# Refining a minibinder against a Streptomyces RNA-directed DNA polymerase

Target, a Streptomyces RNA-directed DNA polymerase, possibly one domain of it: MQRQIDPYTVFSRPKREPGKVRTIASPGPVLMDIQRWLLSNLFERVRPHRASYAYQPGRSAVQCAKRHLGATWLLKFDLHDFFHSVDERAAYRVLQTVGYNKLISFEIARMCTRLPDGEARAFTRFNYPTIDSYPGRAPGFLPQGAPTSGAIANLAAHALDDRLWEVADRYDLVYTRYADDMTFSTLGHLDRVTVTHCIADITKAVHQSHFRVHRKKTRIIPPGARKVVLGLLVDGDRLRIPVPVRQRLEAHIRGAATFGLAPHVEHARYSSLGGFVRHVDGLLRYAQGVDRAWAGPLTERWETVLKAEGVTALDRELW

Starting binder: MIEEEVKEYLEEAKKYPLNKQEKNIALIVLAFRAIQEFLENGEKEKYDKYLKILKKRKKISKK

Folding the sequences together gives this model.
Amino acid sequence: MQRQIDPYTVFSRPKREPGKVRTIASPGPVLMDIQRWLLSNLFERVRPHRASYAYQPGRSAVQCAKRHLGATWLLKFDLHDFFHSVDERAAYRVLQTVGYNKLISFEIARMCTRLPDGEARAFTRFNYPTIDSYPGRAPGFLPQGAPTSGAIANLAAHALDDRLWEVADRYDLVYTRYADDMTFSTLGHLDRVTVTHCIADITKAVHQSHFRVHRKKTRIIPPGARKVVLGLLVDGDRLRIPVPVRQRLEAHIRGAATFGLAPHVEHARYSSLGGFVRHVDGLLRYAQGVDRAWAGPLTERWETVLKAEGVTALDRELW
Amino acid sequence: MIEEEVKEYLEEAKKYPLNKQEKNIALIVLAFRAIQEFLENGEKEKYDKYLKILKKRKKISKK
């Protein structure tokens, strides 16, 4: 009998909800390398549904948000347990639809999914009589932390996106999905009855696709209320970064400039200097993609602060 | 034994009409299975051998 081997390192991260944790399963170095190879050579060559903007080259959260510019209504929904809802059988069907042989579809699906907690199954004894009947045991599911999970989830969600696209077309709405975040918008008028029917039809389409709506995250945003998509204001003719986000980034750079990098990192309760620098660098890169006129000068000031603190380009690459 | 499982896999794989990419993926799968077994058993020389095989098979797809 062969030993079961779990090629993942498992750890927890806090969720936004107090007392809740997110289980991360990161593949070990060899499996990580193979999954990145599969991503680049297989999954990134297959285009997800046109409504999907996450987990793919050439599309971004900024592009997703731009689809909703000028919206008078937003209807926002989230999928519950998105990766966990895509099991090994769903991954197998994705690969079959792409056109892979049954054997290869089976092997890739197994390589890109992880069994429930307490079990390890990267490579158990081959049982090819079960390929056609796929084992009655609990299948694996897409792990949080594997490089292939997002791409497979996008392809597995194709039927969901088709159904939601049809609902959006019926109600004259713009539909996008960014990972588990679904957004519907219109420039037009919606009355209360229409909104109620639309929510019902969206919820039905999600359930027919074997997903669940995260009801506590559902938001209906009427005219006159602030319109935010993926952290960006979409109310006008251009994307804008919300004032609180701008103020926080400015405060971090000002604090580092005034008090020094290390004292500010400690005051702001960041765990490491490198982590803080990466965080600010990432926010500025993102902000330049949204509003270069605002972010450009701020980035120049940040670079000046880092130079004065002796932080080199090499330090930032290693962090 | 992992060598017996590799032989069984290759015999089973012959039942399927695999294209060039699919044959390469099958070999990547086999290399990974061998690597995991040799890591578990502490067989470093075999581990290093199959790691080289894995790296070679990944390069073929870049053509």

All structures and outcomes here came from computation, and none from an assay.

## Variant 1

The binder changes E22F + R33F were expected to hurt badly, so the starting design remained the baseline, the best design so far. Binder E22 had lain against target Y100, N101 and I104, hydrogen bonding to the N101 backbone, while R33 formed a salt bridge with target E107. Phenylalanine can make neither polar interaction, but the variant could not be placed reliably, and neither change could be singled out.

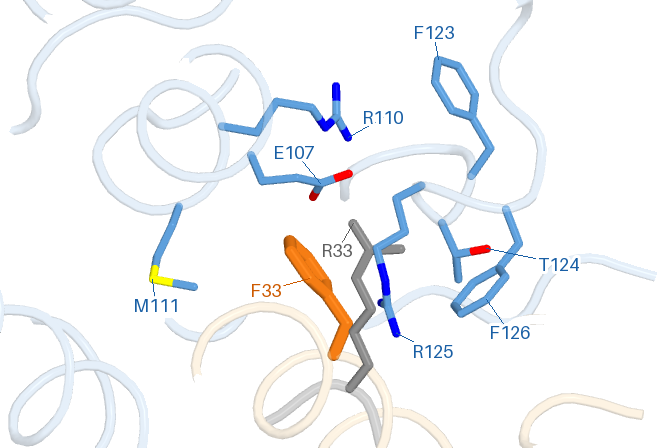
R33F is shown with the old side chain gray, the new one orange and target residues, including E107, R110 and F123, blue. Throughout, dashed lines are the polar contacts of just the one model drawn; a bond that most other predictions lack is treated as absent in the text.

## Variant 2

K58L + S61G was expected to help and became the baseline. In helix 3, leucine gave up the lysine's salt bridge with target D33 but reached I34, keeping contact with D33 and W37 and the backbone hydrogen bond to W37. Glycine in the following loop lost serine's hold on W37, while binder I60 gained a backbone bond to it. A nonpolar side chain plausibly suited the I34 and W37 surface, though the two changes shared the credit.

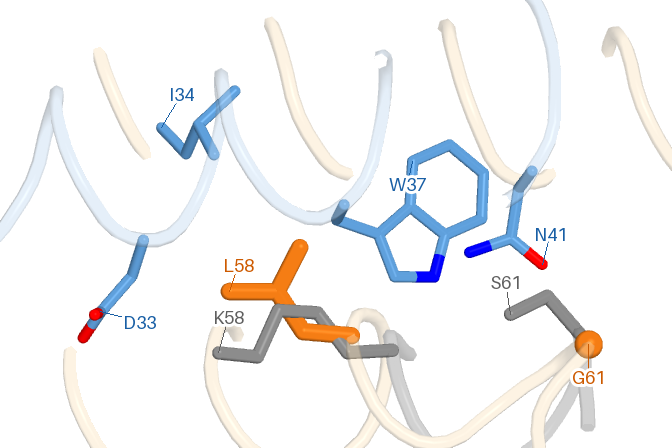
K58L + S61G is shown with target D33, I34, W37 and N41.

## Variant 3

Little difference was expected from E12Q + N24T, and the baseline stood. Binder residue 12, previously just grazing target L103, settled against L103 and Y128, while threonine 24 drew closer to target W37. The I60 backbone bond disappeared, and binder P17 gained one to target N101. These exchanges brought no net gain.

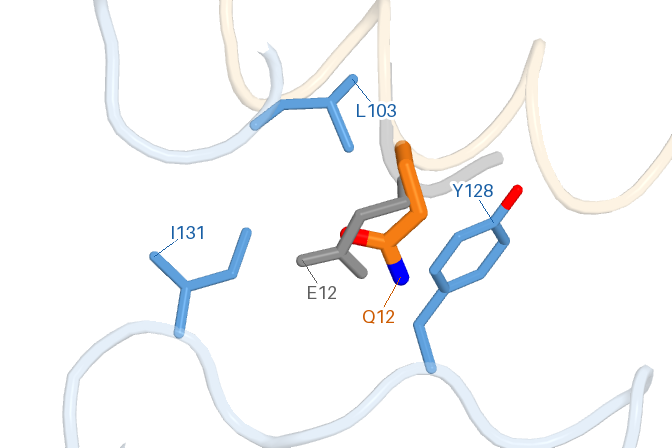
E12Q is shown with target L103, Y128 and I131.

## Variant 4

I2F + I60M was also expected to leave binding much as it was, and was not kept. Binder position 2, in helix 1, made no lasting contact with either side chain. M60 lost the backbone bond to target W37, suggesting that this bond was dispensable.

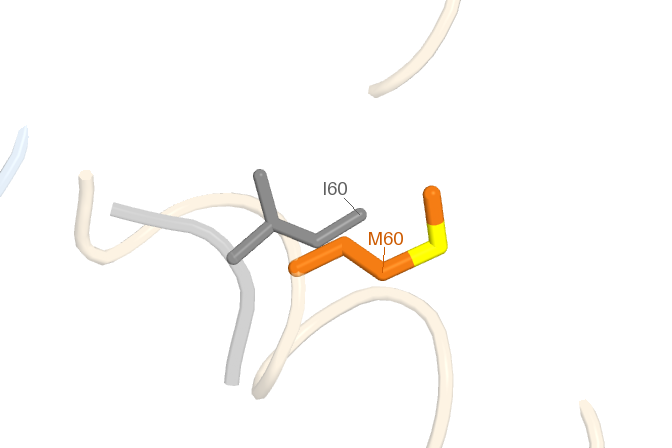
I60M is shown with no target residue near enough to draw.

## Variant 5

E5D + L58A was expected to hurt severely and was dropped. Binder residue 5, previously unengaged, gained a salt bridge with target R125. Alanine 58 still met target W37 but no longer reached D33 or I34, and binder E40 lost contact with target I5. Stripping leucine's nonpolar bulk was the likelier cause, although it was not tested alone.

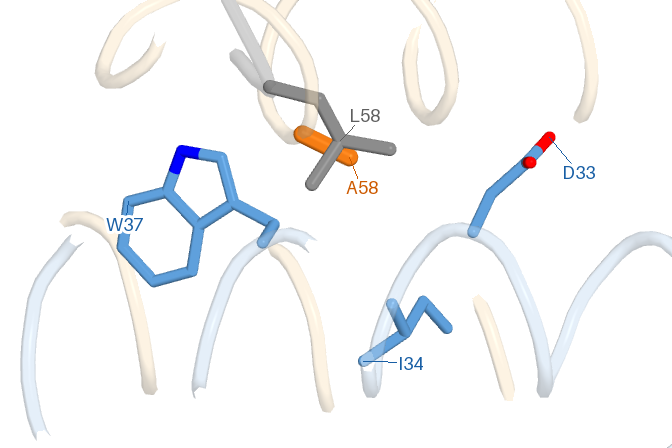
L58A is shown with target D33, I34 and W37.

## Variant 6

A large loss was expected from I25L + L54N, so the baseline stayed. In helix 2, binder I25 had touched target W37, I104 and I108; leucine exchanged I108 for Y100. In helix 3, L54 had rested on target I34, whereas asparagine only brushed V30 and I34. Either the altered branching at 25 or a polar amide beside nonpolar residues could have been responsible.

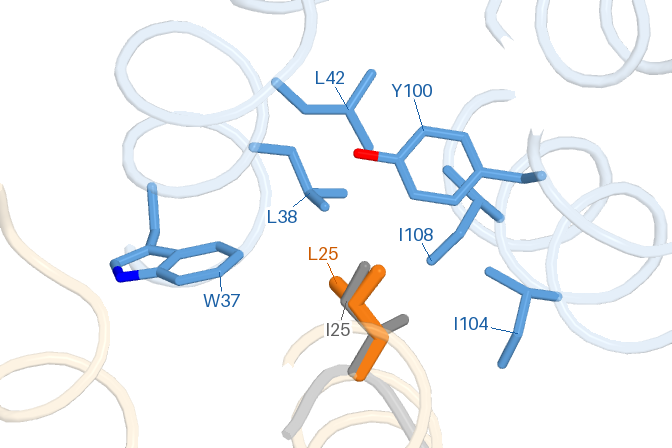
I25L is shown with target W37, Y100, I104 and I108.

## Variant 7

N24F + I25Y was expected to hurt greatly and was discarded. Binder N24 had only skimmed target W37, while I25 sat among W37, I104 and I108. No dependable binding arrangement emerged for the variant. Two adjacent rings may have crowded a site that accommodated isoleucine.

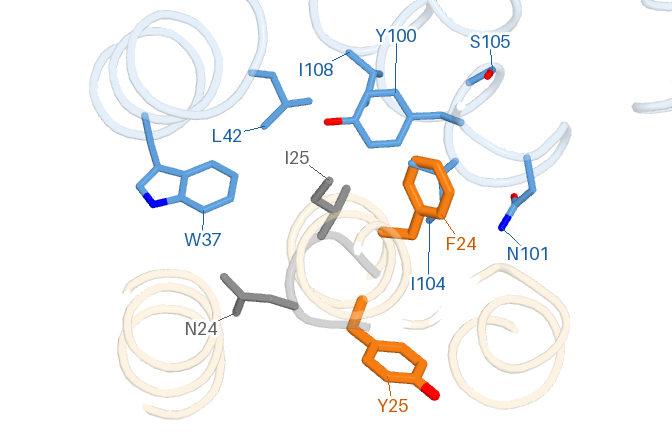
N24F + I25Y, laid onto the baseline's pose, is shown with target W37, L42, I104 and I108.

## Variant 8

E5A + L58D was expected to hurt, leaving the baseline in place. Binder A5 picked up target F126, but D58 retained only W37, losing D33 and I34. It also put a negative charge near the acidic D33. Together with variant 5, this pointed to leucine's reach as valuable, although both variants also changed position 5.

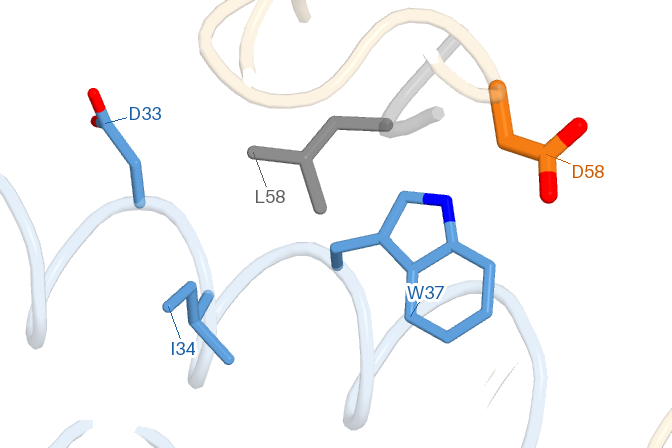
L58D is shown with target D33, I34 and W37.

## Variant 9

Y9F + R33Y was expected to help, and both changes entered the baseline. In helix 1, binder F9 kept target L103 and E107 and added Y128. In helix 2, R33 had formed a salt bridge with target E107 and a hydrogen bond to Y128. Tyrosine instead hydrogen bonded to E107, lay against F123 and made a backbone hydrogen bond with R3. A ring bearing a hydroxyl plausibly suited this mixed aromatic and acidic patch, but its contribution was not separated from that of F9.

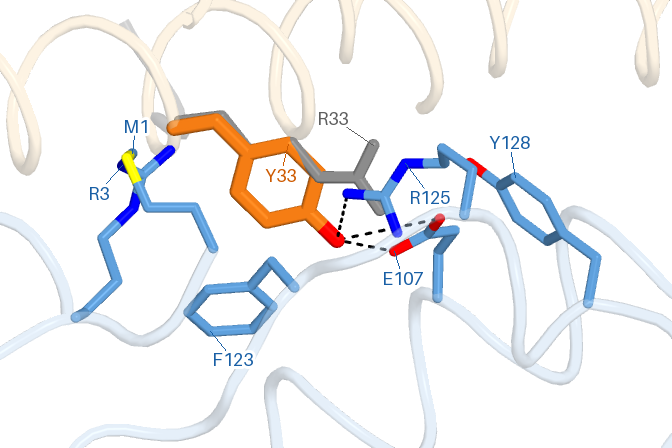
R33Y is shown with target R3, E107, F123 and Y128.

## Variant 10

A13F + L39V was expected to hurt and was set aside. Binder A13 had hardly reached target L103; phenylalanine met both L103 and I104. However, neighboring E12 lost target L103 and Y128, and binder E5 lost a salt bridge with target R3. The shorter V39 also loosened its contact with target I5. The new ring may have displaced helix 1.

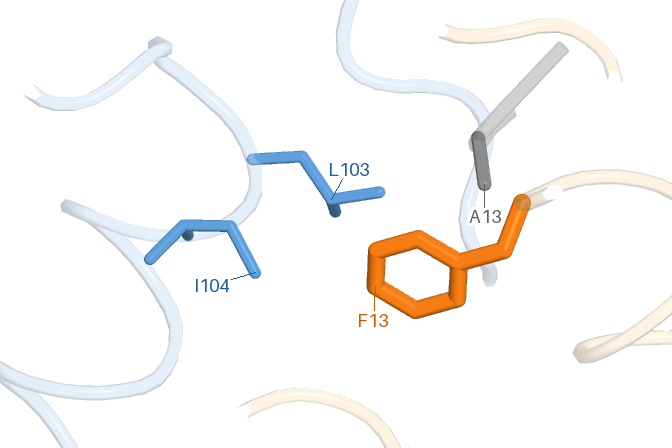
A13F is shown with target L103 and I104.

## Variant 11

With L39V + L54M, no real change was expected, and the baseline was retained. Binder V39 left target I5, while methionine 54 preserved leucine's contact with target I34. The E5 salt bridge and Y33's hydrogen bond to target E107 vanished as helix 1 gained contacts with target M1 and Q2. Tolerance of L39V here made A13F the stronger suspect in variant 10.

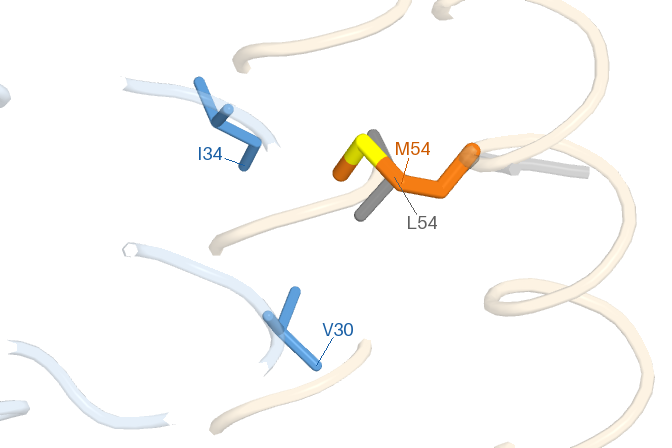
L54M is shown with target V30 and I34.

## Variant 12

Y16H + L54I was expected neither to help nor to hurt, and was not adopted. In the binder's first loop, Y16 had rested against target N101, K102 and L103. Histidine kept the latter two, reached I131 and made a backbone hydrogen bond with N101. Isoleucine 54 added target V30 to I34. Like methionine, it appeared to be an adequate nonpolar substitute.

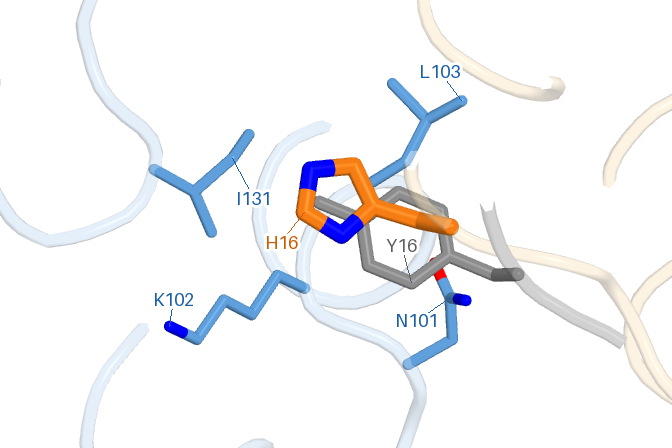
Y16H is shown with target N101, K102, L103 and I131.

## Variant 13

The pair E5L + L54F was expected to hurt and was rejected. Binder L5 lost the salt bridge with target R3 and only grazed Y128, while F54 reached target V30 as well as I34. The contacts did not clearly explain the loss: variant 11 had tolerated losing that bridge, and variant 12 had tolerated the V30 contact.

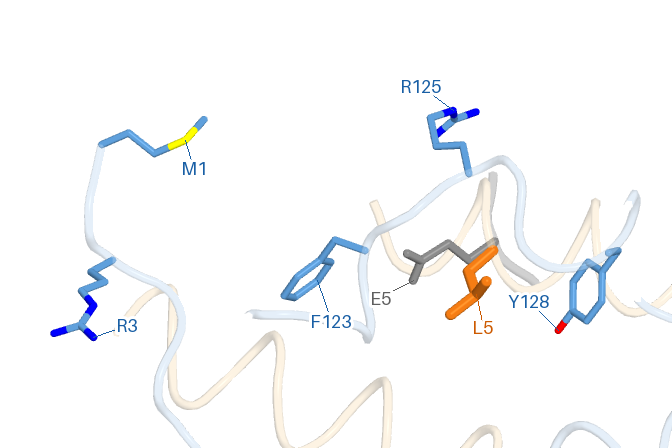
E5L is shown with target R3, R125 and Y128.

## Variant 14

A13S + E22L was expected to hurt substantially, and the baseline held. Serine 13 brushed target L103 as alanine had, and leucine 22 kept glutamate's contacts with target Y100 and I104. Binder E5 lost its salt bridge and Y16 lost target K102, but these shifts hardly explained so large an effect. As in variant 1, a nonpolar residue had replaced E22, hinting that polarity mattered there.

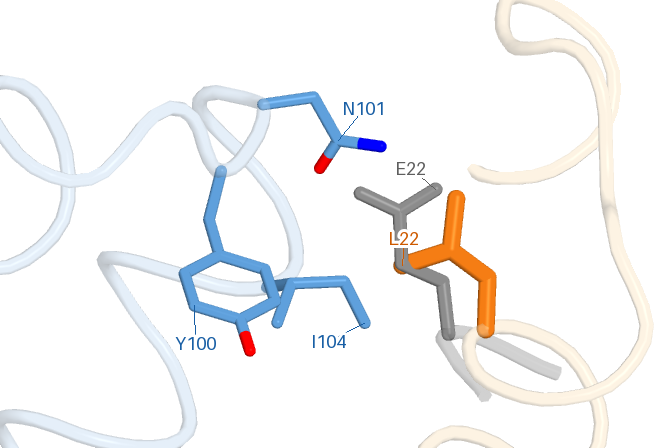
E22L is shown with target Y100, N101 and I104.

## Variant 15

E8Y + K63H was expected to hurt and was not carried forward. In helix 1, binder residue 8 left target R125 for F106, Y128 and T130, and hydrogen bonded to the I131 backbone. At the binder's tail, histidine eased the like-charge approach of K63 to target R45. Yet binder E12 lost target Y128, and the E5 bridge and I60 bond disappeared. The tyrosine may have gained its contacts at its neighbors' expense.

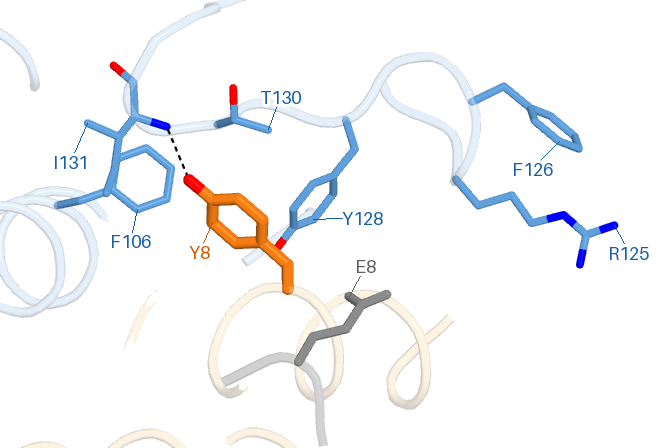
E8Y is shown with target F106, R125, Y128, T130 and I131.

## Variant 16

F32W + Y33W was expected to make little difference, so the baseline stood. Binder W32 met the same target residues as phenylalanine: P7, V30, L31, I34 and M111. W33 lost tyrosine's hydrogen bonds and its contact with target F123, while binder E40 gained a salt bridge with target R3 and E5 lost one. The larger rings seemed tolerated, without advantage.

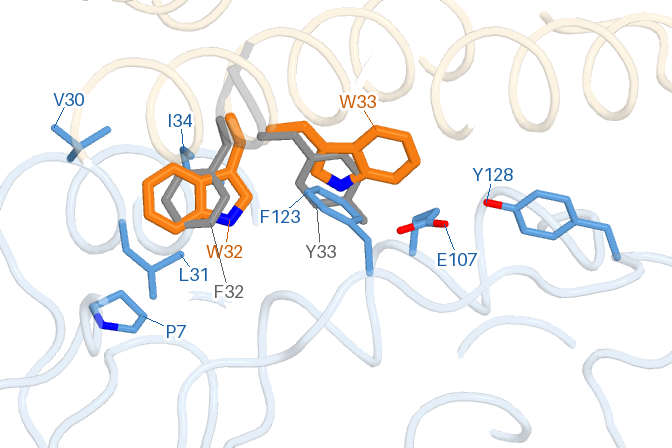
F32W + Y33W is shown with target P7, V30, L31, I34, E107 and F123.

## The final design

Variant 9 was the best overall, carrying Y9F + R33Y + K58L + S61G. It was predicted to bind far better than the start, with a confidently modelled interface.

Final binder: MIEEEVKEFLEEAKKYPLNKQEKNIALIVLAFYAIQEFLENGEKEKYDKYLKILKKRLKIGKK

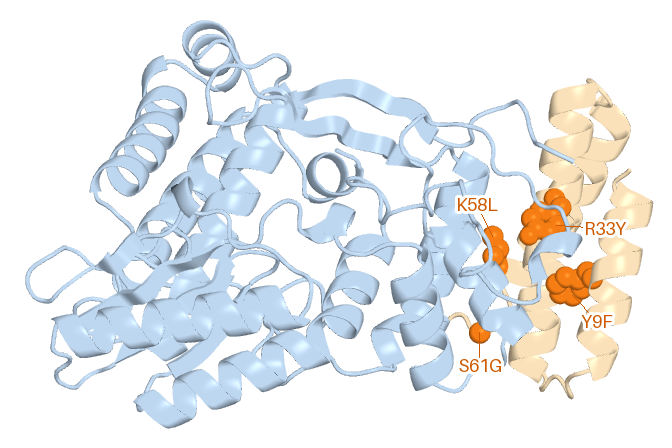
The whole final complex is shown with the target pale blue, the binder pale orange and side chains that differ from the start as orange spheres.

## What the predictions favor

The predictions favored a nonpolar core on binder helix 2: I25 against target W37, I104 and I108, I28 against I34 and W37, and an aromatic residue at 32 against P7, V30, L31, I34 and M111. Helix 3 extended this core, with leucine at 58 covering target I34 and W37, accompanied by glycine at 61, and with leucine, isoleucine or methionine at 54.

Around the core, they favored binder F9 beside target L103 and Y128, paired with Y33 beside target E107 and F123. Binder Q21 and E22 supplied polar side chains near target Y100, and E40 hydrogen bonded to the target backbone at Q4 and I5.

Changes to avoid were those seen in poorer variants: replacing binder I25, making 22 nonpolar, shortening 58, placing asparagine or phenylalanine at 54, and adding rings at 8 or 13. Replacements of E5 also appeared only in poorer variants. Because every change came with a partner, these preferences remained inferences, and extra contacts alone did not ensure better predicted binding.